User: Which surface of the Lachnospiraceae ASCH domain-containing protein does this antibody Fv cover?

Target: MILDCLIVKEKWLSMILDGYKSLEIRGCRTHKRGLIGLIQSGTGEVKGIASLTDCRKLDKKDFVRLQGFHQIKDKEWEELPYKNVYGWKMENRRRLRKPVKYNHPRGAVIWVKVDIPEEVLYGKEKCDK

Starting Fv: VH: EVQLVESGGGLVQPGGSLRLSCAASGFSVSSKAVHWVRQAPGKGLEWLGEIWLPVGKIDYADSVKGRFTISADTSKNTAYLQMNSLRAEDTAVYYCARVDPRYDGRSLAYWGQGTLVTVSS VL: DIQMTQSPSSLSASVGDRVTITCRASQDIYNALAWYQQKPGKAPKLLIYSASSLASGVPSRFSGSGSGTDFTLTISSLQPEDFATYYCQQSGGLLLTFGQGTKVEIK

The two are predicted to dock like this:
Amino acid sequence: MILDCLIVKEKWLSMILDGYKSLEIRGCRTHKRGLIGLIQSGTGEVKGIASLTDCRKLDKKDFVRLQGFHQIKDKEWEELPYKNVYGWKMENRRRLRKPVKYNHPRGAVIWVKVDIPEEVLYGKEKCDK
Amino acid sequence: EVQLVESGGGLVQPGGSLRLSCAASGFSVSSKAVHWVRQAPGKGLEWLGEIWLPVGKIDYADSVKGRFTISADTSKNTAYLQMNSLRAEDTAVYYCARVDPRYDGRSLAYWGQGTLVTVSS
Amino acid sequence: DIQMTQSPSSLSASVGDRVTITCRASQDIYNALAWYQQKPGKAPKLLIYSASSLASGVPSRFSGSGSGTDFTLTISSLQPEDFATYYCQQSGGLLLTFGQGTKVEIK
């Protein structure tokens, strides 16, 4: 199955996959929705999946108020490297048992399309036994 | 099974210091957040802070910031709460707690039995 | 800090009663709310996470509802083991905070 996969730096990806972070902060709007893959930046691997459920433009009040969801505390609003700030809401995150390797397209910085085996996507995830 | 066992509570004078331990079993403190929560006698629950080692996340409640320090020793699988400049209002039962990522990352699914700290002259 | 206000502070009820406890946040926390039960001399026990999801092993007579700023814990038919103190806890902020608690006592 060809899946749109979002590139995320390791620190933030760890927080997403363990449920601390459900709001990704980006400098652009997205119209993508539904199941997405999550790539750990610099690894050539898809490490997890999530459901992208919303994207909205944030102002400073929103950024401060939503800190529990985005988990950014080491930068003030004024230090964000974006002209416009968007929150991308993710739900139902799952860490893959086996990361999926892919060939990183030259120049891709946000999204990569990756063919992920359906047994990896829909295979029964065992509970922490 | 996941277990948390607090220790190190006792009687301490105002202005004194005390270090509490949270010994973990059934999981690694290097992989899951450990939280500290206290409850003064006859009072409600008060969240104190958390540590999550994978990204170096350490946060404190304003009421204890600057006086309390949360740390962990992965070789002993133990989290610590160093309490300095203790005051009578710090008298409480101190719990450590852990999330369960199967639920969400910020609800406290596992708790220790608590350890009593009494700050009295 | 996000303030959490529980109502009532205490209530008296009989076995079999429907019990409703409310929790109000000082700002929109979406569904980032948990409910805990605590019996005397015991650690708290997680009942509800994400406002309405039941934790494993919690009886189905417990339910949570609400979003935004107003949340409700309901016990549909109170049992003898349900006499306890109940706390809500928000996780919409960077720092966690608890409500002050609601004590449920025998009438």
């Amino acid at each position: 199955m060809i899946l749109d996969c979002l590139i995320v730096k390791e620190k933030w990806l760890s927080m997403i996959l363990d449920g601390y972070k459900s709001l990704e902060i980006r400098g652009c709007r997205t119209h993508k929705r539904g199941l997405i893959g999550l790539i750990q930046s610099g690894t050539g691997e898809v490490k997890g999946i999530a459901s992208l459920t919303d994207c909205r433009k944030l102002d400073k009040k929103d950024f401060v108020r939503l800190q529990g969801f985005h988990q950014i505390k080491d930068k003030e609003w004024e230090e964000l490297p974006y002209k416009n700030v968007y929150g991308w809401k993710m739900e139902n995150r799952r860490r893959l048992r086996k990361p999926v390797k892919y060939n990183h397209p030259r120049g891709a910085v946000i999204w990569v399309k990756v063919d992920i085996p359906e047994e990896v996507l829909y295979g029964k995830e065992k509970c922490d036994k | 099974e996941v277990q948390l066992v607090e220790s190190g509570g006792g009687l301490v004078q105002p202005g004194g210091s005390l270090r509490l331990s949270c010994a973990a079993s059934g999981f690694s403190v290097s992989s899951k957040a450990v939280h500290w929560v206290r409850q003064a006698p006859g009072k409600g629950l008060e969240w104190l802070g958390e540590i999550w080692l994978p990204v170096g996340k350490i946060d404190y409640a304003d009421s204890v910031k600057g006086r309390f320090t949360i740390s962990a020793d992965t070789s002993k699988n133990t989290a610590y709460l160093q309490m300095n400049s203790l005051r009578a209002e710090d008298t409480a039962v101190y719990y450590c707690a852990r999330v369960d990522p199967r639920y969400d990352g910020r609800s406290l699914a596992y708790w220790g039995q608590g350890t009593l700290v009494t700050v009295s002259s | 800090d996000i303030q959490m206000t529980q109502s009532p502070s205490s209530l008296s009820a009989s076995v079999g009663d429907r019990v409703t406890i409310t929790c109000r946040a000082s700002q929109d926390i979406y569904n980032a709310l948990a409910w805990y039960q605590q019996k005397p001399g015991k650690a708290p026990k997680l009942l509800i996470y994400s406002a309405s999801s039941l934790a494993s092993g919690v009886p189905s007579r417990f339910s949570g509802s609400g979003s935004g700023t107003d949340f409700t814990l309901t016990i549909s038919s109170l049992q003898p083991e349900d006499f306890a103190t109940y706390y809500c806890q928000q996780s919409g902020g960077l720092l966690l905070t608890f409500g002050q608690g609601t004590k449920v006592e025998i009438k």

Model: It covers two helical stretches, around Met15 and Phe69, and neighboring loops bearing Tyr20, Lys73 and Arg93. Every structure and binding verdict here comes from computation, not experiment. HC and LC mark the antibody's heavy and light chains, each numbered sequentially; unmarked residues are the target's.

User: What does HC Gly105→Ala + HC Arg106→Lys do?

Model: It is predicted to be severely damaging. In the parent sequence, HC Arg106 rests against Tyr20 and hydrogen-bonds to the Gly68 backbone, while HC Gly105 skims Gly19 and its neighbors. The design cannot be placed reliably, so crowding by alanine or loss of arginine's reach are only possibilities.

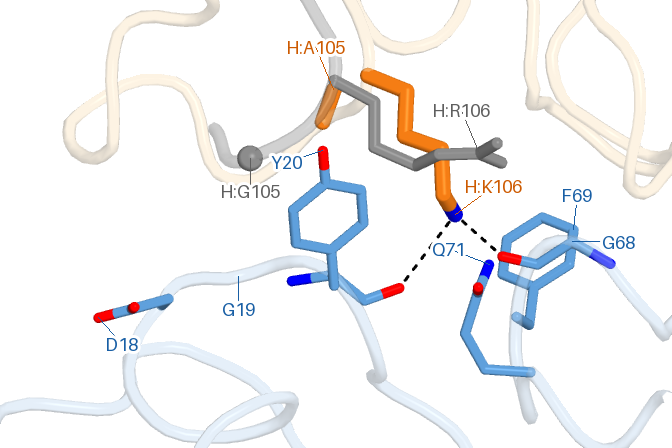
HC Gly105→Ala + HC Arg106→Lys near Tyr20 and Gly68, with old side chains gray, new ones orange and target residues blue. Throughout, dashed lines are the polar contacts of just the one model drawn; only those that persist from model to model count as bonds in the text.

User: And HC Val99→Ile + LC Ser91→Asn?

Model: This pair is computed to be unfavorable. HC residue 99 trades a faint touch on Tyr20 for packing against Gly19, and LC residue 91 grazes Phe69 instead of Gly68. The antibody shifts, gaining backbone hydrogen bonds through CDR-H3, but HC Trp52 leaves Ser14 and Asp18, and HC Val55 leaves Lys11. That lost packing may outweigh the gains.

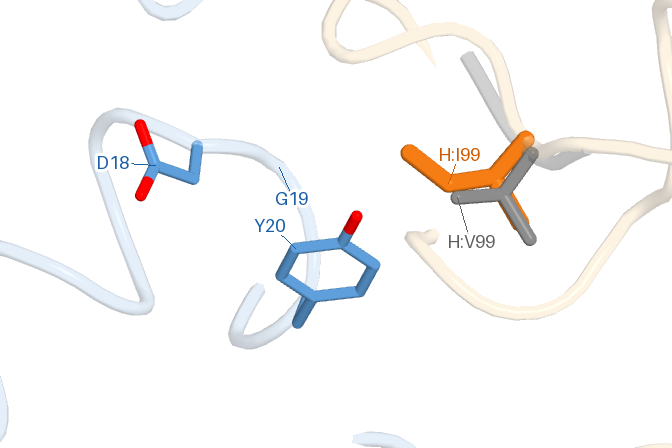
HC Val99→Ile beside Gly19 and Tyr20, with the old binder overlaid on the new pose.

User: How about HC Pro101→Tyr + HC Arg106→Phe?

Model: Binding is predicted to weaken sharply. HC Pro101 originally makes a backbone hydrogen bond to Arg93, and phenylalanine cannot reproduce the HC Arg106 side-chain bond to Gly68. No dependable pose emerges to show what either ring does.

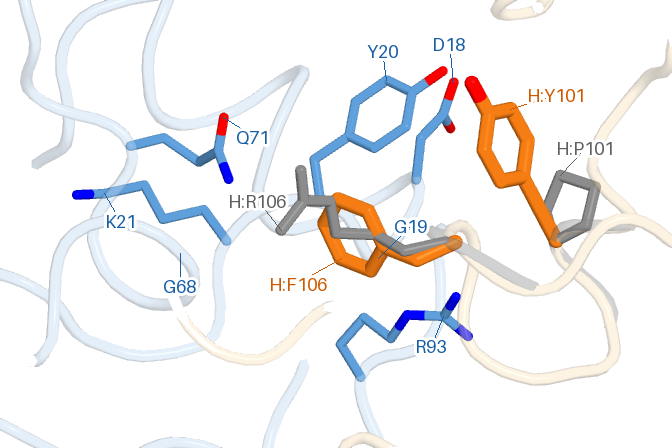
HC Pro101→Tyr + HC Arg106→Phe, overlaid on the earlier pose near Tyr20, Gly68 and Arg93.

User: What happens with LC Gln27→Trp + LC Leu94→Glu?

Model: The design is computed to be highly unfavorable. Tryptophan packs against Arg65 where glutamine hydrogen-bonds to its backbone. Glutamate keeps leucine's Gln67 contact but loses Lys73 and sits near Asp74, suggesting charge repulsion. The HC Ile58 backbone bond to Lys73 also disappears.

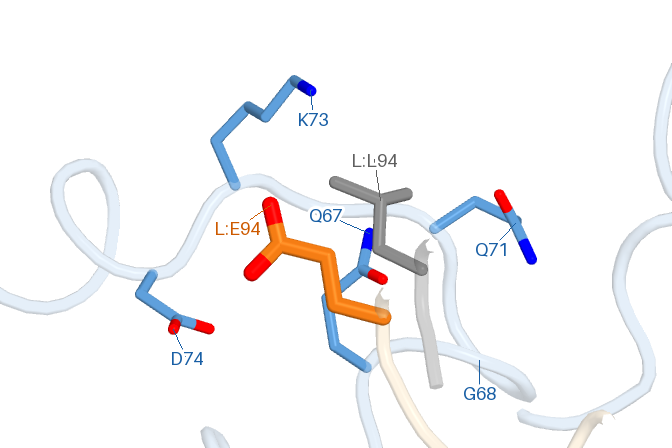
LC Leu94→Glu among Gln67, Lys73 and Asp74.

User: And HC Pro101→Ser + LC Ser91→Gln?

Model: This is predicted to be advantageous and becomes the parent sequence. HC Ser101 keeps the backbone bond to Arg93, adds one to Asp128 and packs against Asp18, perhaps because removing proline's ring frees the backbone. LC residue 91 still just brushes Gly68. HC Glu50 gains a hydrogen bond to Tyr20, while those from HC Ala33 to Tyr20 and HC Arg106 to Gly68 vanish. Neither replacement is tested alone.

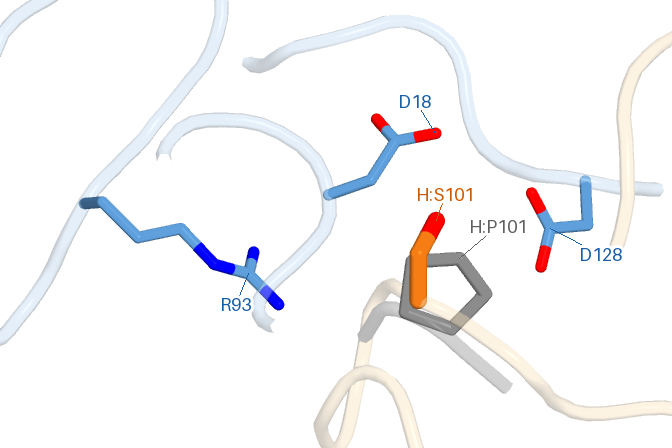
HC Pro101→Ser with Asp18, Arg93 and Asp128.

User: What about HC Asp100→Arg + HC Gly105→Tyr?

Model: Together they are predicted to weaken binding greatly. Arginine removes a negative charge near Asp128, which looks helpful, but tyrosine adds bulk where glycine lies close to Gly19 and Tyr20. Crowding would fit the earlier alanine design too, though neither yields a trustworthy pose.

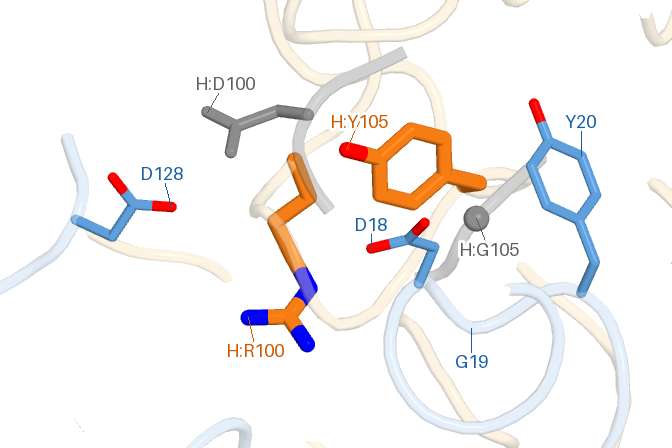
HC Asp100→Arg + HC Gly105→Tyr near Gly19, Tyr20 and Asp128.

User: And HC Asp59→Glu + LC Gly93→Phe?

Model: The computed result is strongly unfavorable. HC Asp59 forms a salt bridge with Lys73, and LC Gly93 lightly touches Gly68. A longer acid or a bulky ring might not fit, but the new arrangement is too uncertain to tell.

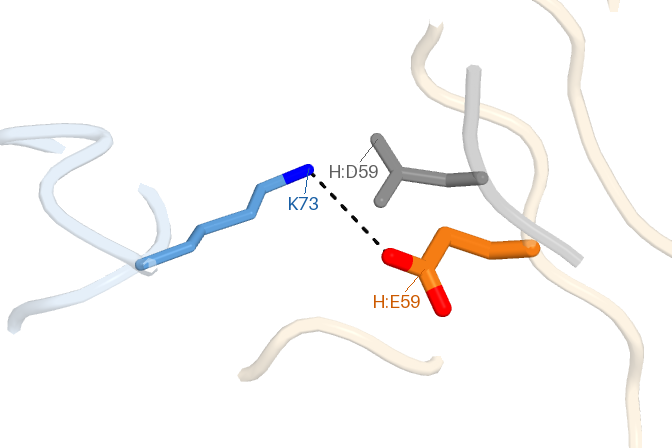
HC Asp59→Glu beside Lys73.

User: How does HC Arg102→Gln + LC Leu94→Tyr fare?

Model: It is predicted to strengthen binding, and both replacements carry forward. HC residue 102 lies against Cys127 either way. Tyrosine retains leucine's contacts with Gln67 and Lys73 and also reaches Gln71, so its broad, uncharged ring plausibly suits this polar patch. The gain comes despite losing the HC Lys32 salt bridge to Asp128 and the HC Ile58 bond to Lys73.

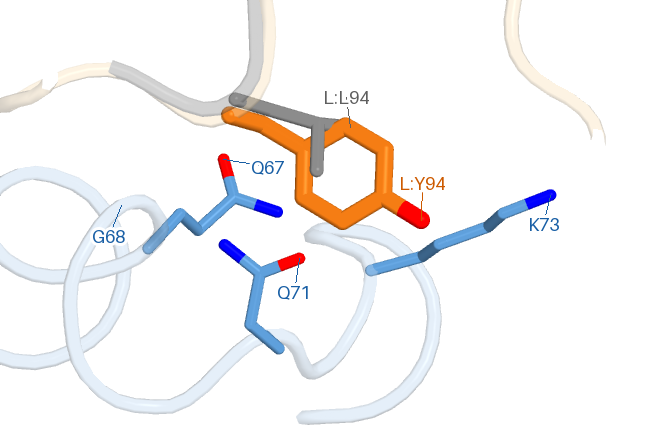
LC Leu94→Tyr among Gln67, Gln71 and Lys73.

User: What about HC Pro54→Leu + HC Asp104→Thr + LC Gln91→Ser?

Model: The combination is computed to be favorable and becomes the parent sequence. Leucine grazes Glu10 and Ser14, where proline has no steady contact. Threonine keeps aspartate's faint contacts with Gly19 and Arg93, and the restored LC Ser91 still brushes Gly68. These contacts explain little. Elsewhere, HC Lys32 gains salt bridges to Asp18 and Asp128, which may outweigh its new proximity to Arg95 and the lost LC Gln27 bond to Arg65.

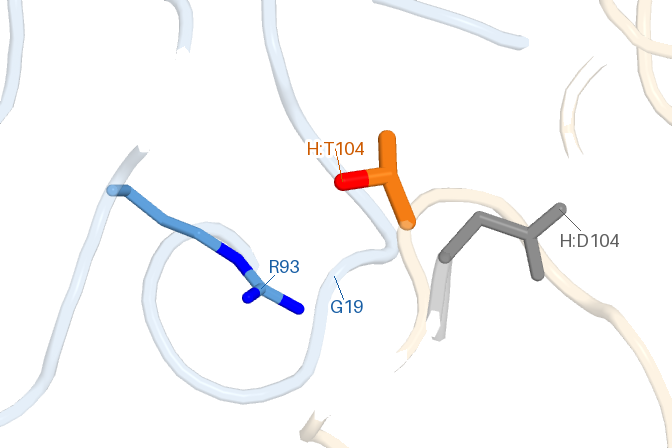
HC Asp104→Thr beside Gly19 and Arg93.

User: And HC Arg98→His + HC Arg106→Ile + LC Tyr94→Ser?

Model: That design is predicted to be damaging. Histidine gives up arginine's salt bridge to Asp128, which also loses bonds from HC Lys32 and HC Ser101. Isoleucine preserves packing on Tyr20, but the small serine keeps only Gln67, dropping Gln71 and Lys73. Either set of losses could be responsible.

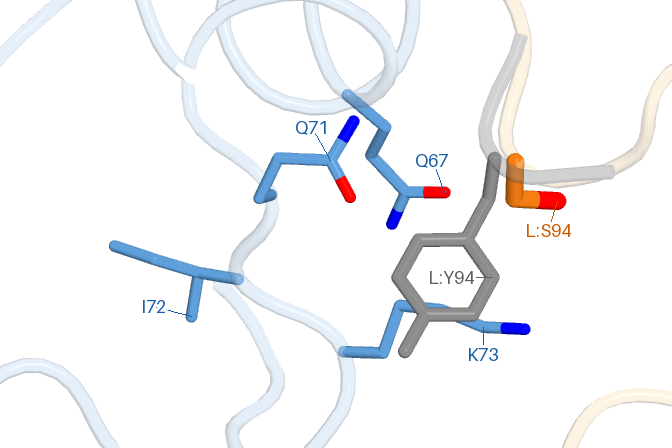
LC Tyr94→Ser with Gln67, Gln71 and Lys73.

User: What does HC Val55→Leu + HC Ser101→Glu do?

Model: Binding is predicted to weaken. Leucine adds Ser14 to valine's Lys11 and Met15 contacts. Glutamate gains a salt bridge with Arg95, but approaches the negative Asp18 and lacks serine's bonds to Asp128. HC Arg98 also loses its Asp128 bridge, and HC Lys57 its Tyr20 and Gln71 contacts, so the new charge pair apparently cannot compensate.

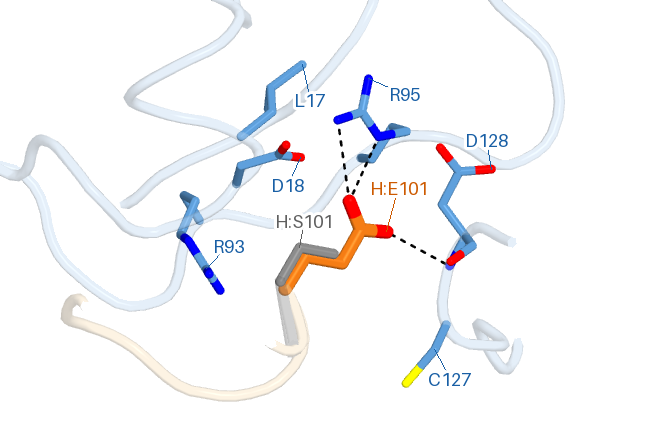
HC Ser101→Glu among Asp18, Arg95 and Asp128.

User: And HC Val55→Trp + HC Lys57→His + HC Asp100→Gln?

Model: This is computed to be very unfavorable. Tryptophan keeps Lys11 but exchanges Met15 for Glu10 and Ser14. Histidine engages Met15 and Lys73 instead of Tyr20 and Gln71. Glutamine meets Asp128 without aspartate's like charge, yet HC Lys32 loses its bridge there, HC Tyr103 its Arg93 bond and LC Tyr94 its Gln71 contact. The new contacts seem poor substitutes.

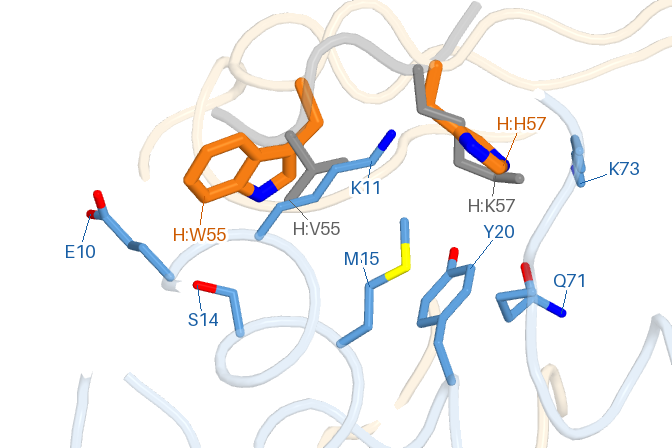
HC Val55→Trp + HC Lys57→His near Lys11, Met15, Tyr20 and Lys73.

User: How about HC Asp59→Trp + HC Asp100→His?

Model: The pair is predicted to be highly damaging. Tryptophan lies against Lys73 but cannot form aspartate's salt bridge, and HC Lys57 leaves Tyr20. Histidine packs against Asp128, removing the like-charge pairing, and LC Tyr94 gains contacts with Ile72. Losing the Lys73 bridge is a plausible cost, although HC residue 100 may also matter.

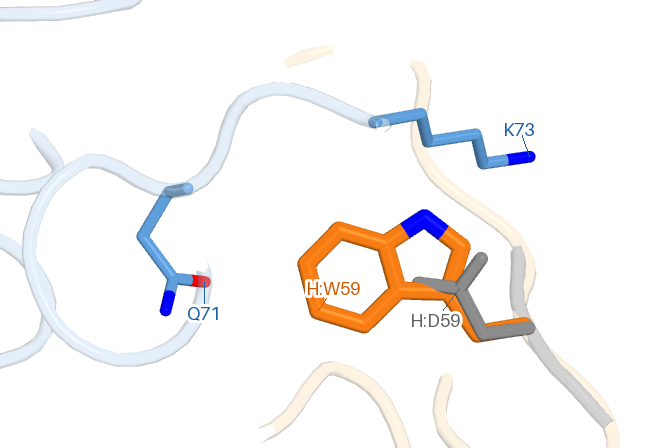
HC Asp59→Trp beside Gln71 and Lys73.

User: And LC Tyr30→Arg + LC Gly92→Glu?

Model: They are predicted to weaken binding substantially. Arginine retains tyrosine's Phe69 contact and bonds to Ser22, but replaces a hydrogen bond to Lys89 with likely repulsion. Glutamate rests on Phe69, while glycine's backbone bond to Gly68 is gone. Asp128 also loses bonds to HC Lys32, HC Arg98 and HC Ser101.

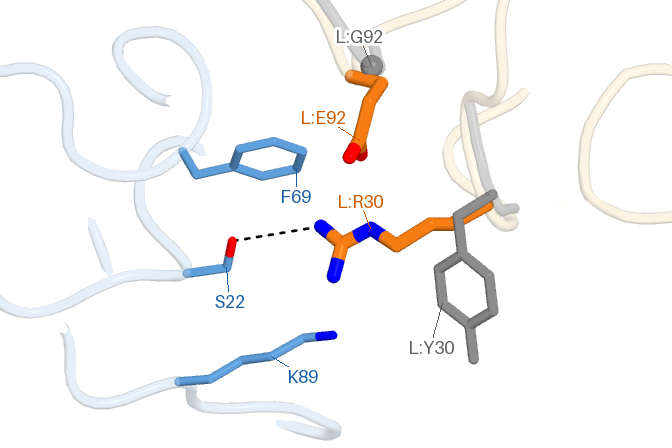
LC Tyr30→Arg + LC Gly92→Glu near Ser22, Phe69 and Lys89, with the old binder overlaid on the new pose.

User: Which design is best overall?

Model: The one carrying HC Pro54→Leu + HC Pro101→Ser + HC Arg102→Gln + HC Asp104→Thr + LC Leu94→Tyr. It is computed to be far more favorable than the start, with a confidently modelled interface.

Its sequence: VH: EVQLVESGGGLVQPGGSLRLSCAASGFSVSSKAVHWVRQAPGKGLEWLGEIWLLVGKIDYADSVKGRFTISADTSKNTAYLQMNSLRAEDTAVYYCARVDSQYTGRSLAYWGQGTLVTVSS VL: DIQMTQSPSSLSASVGDRVTITCRASQDIYNALAWYQQKPGKAPKLLIYSASSLASGVPSRFSGSGSGTDFTLTISSLQPEDFATYYCQQSGGYLLTFGQGTKVEIK

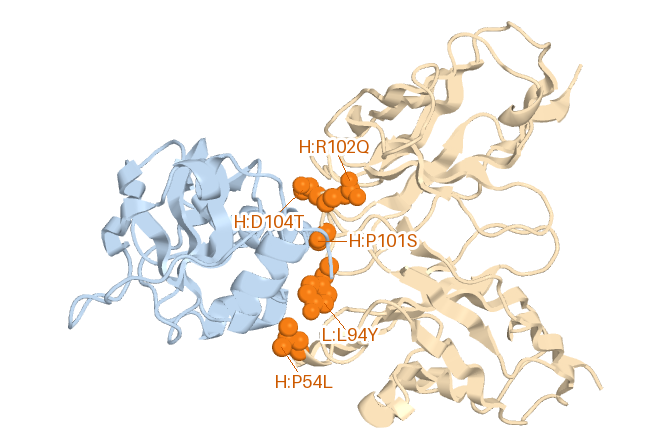
The whole complex, with the target pale blue, the binder pale orange and side chains differing from the start as orange spheres.

User: What does this target want from a binder?

Model: The predictions favor surrounding Tyr20 with hydrogen bonds from HC His35 and HC Glu50 and packing from HC Trp52, HC Lys57, HC Val99 and HC Arg106, while HC Trp52 and HC Val55 cover the Met15 helix. They favor complementary charges, with HC Asp59 facing Lys73 and HC Lys32 and HC Arg98 facing Asp128, alongside a small hydrogen-bonding residue at HC 101. Tyrosines suit LC 30, against Phe69 and Lys89, and LC 94, across Gln67, Gln71 and Lys73.

They disfavor like charges near Asp18, Asp74 or Lys89, and replacing HC Gly105 or LC Gly92, whose backbones bond to Gly19 and Gly68. Yet every design replacing HC Asp100 fares much worse, despite its nearness to Asp128. Because replacements always come in groups, each single-position preference remains an inference.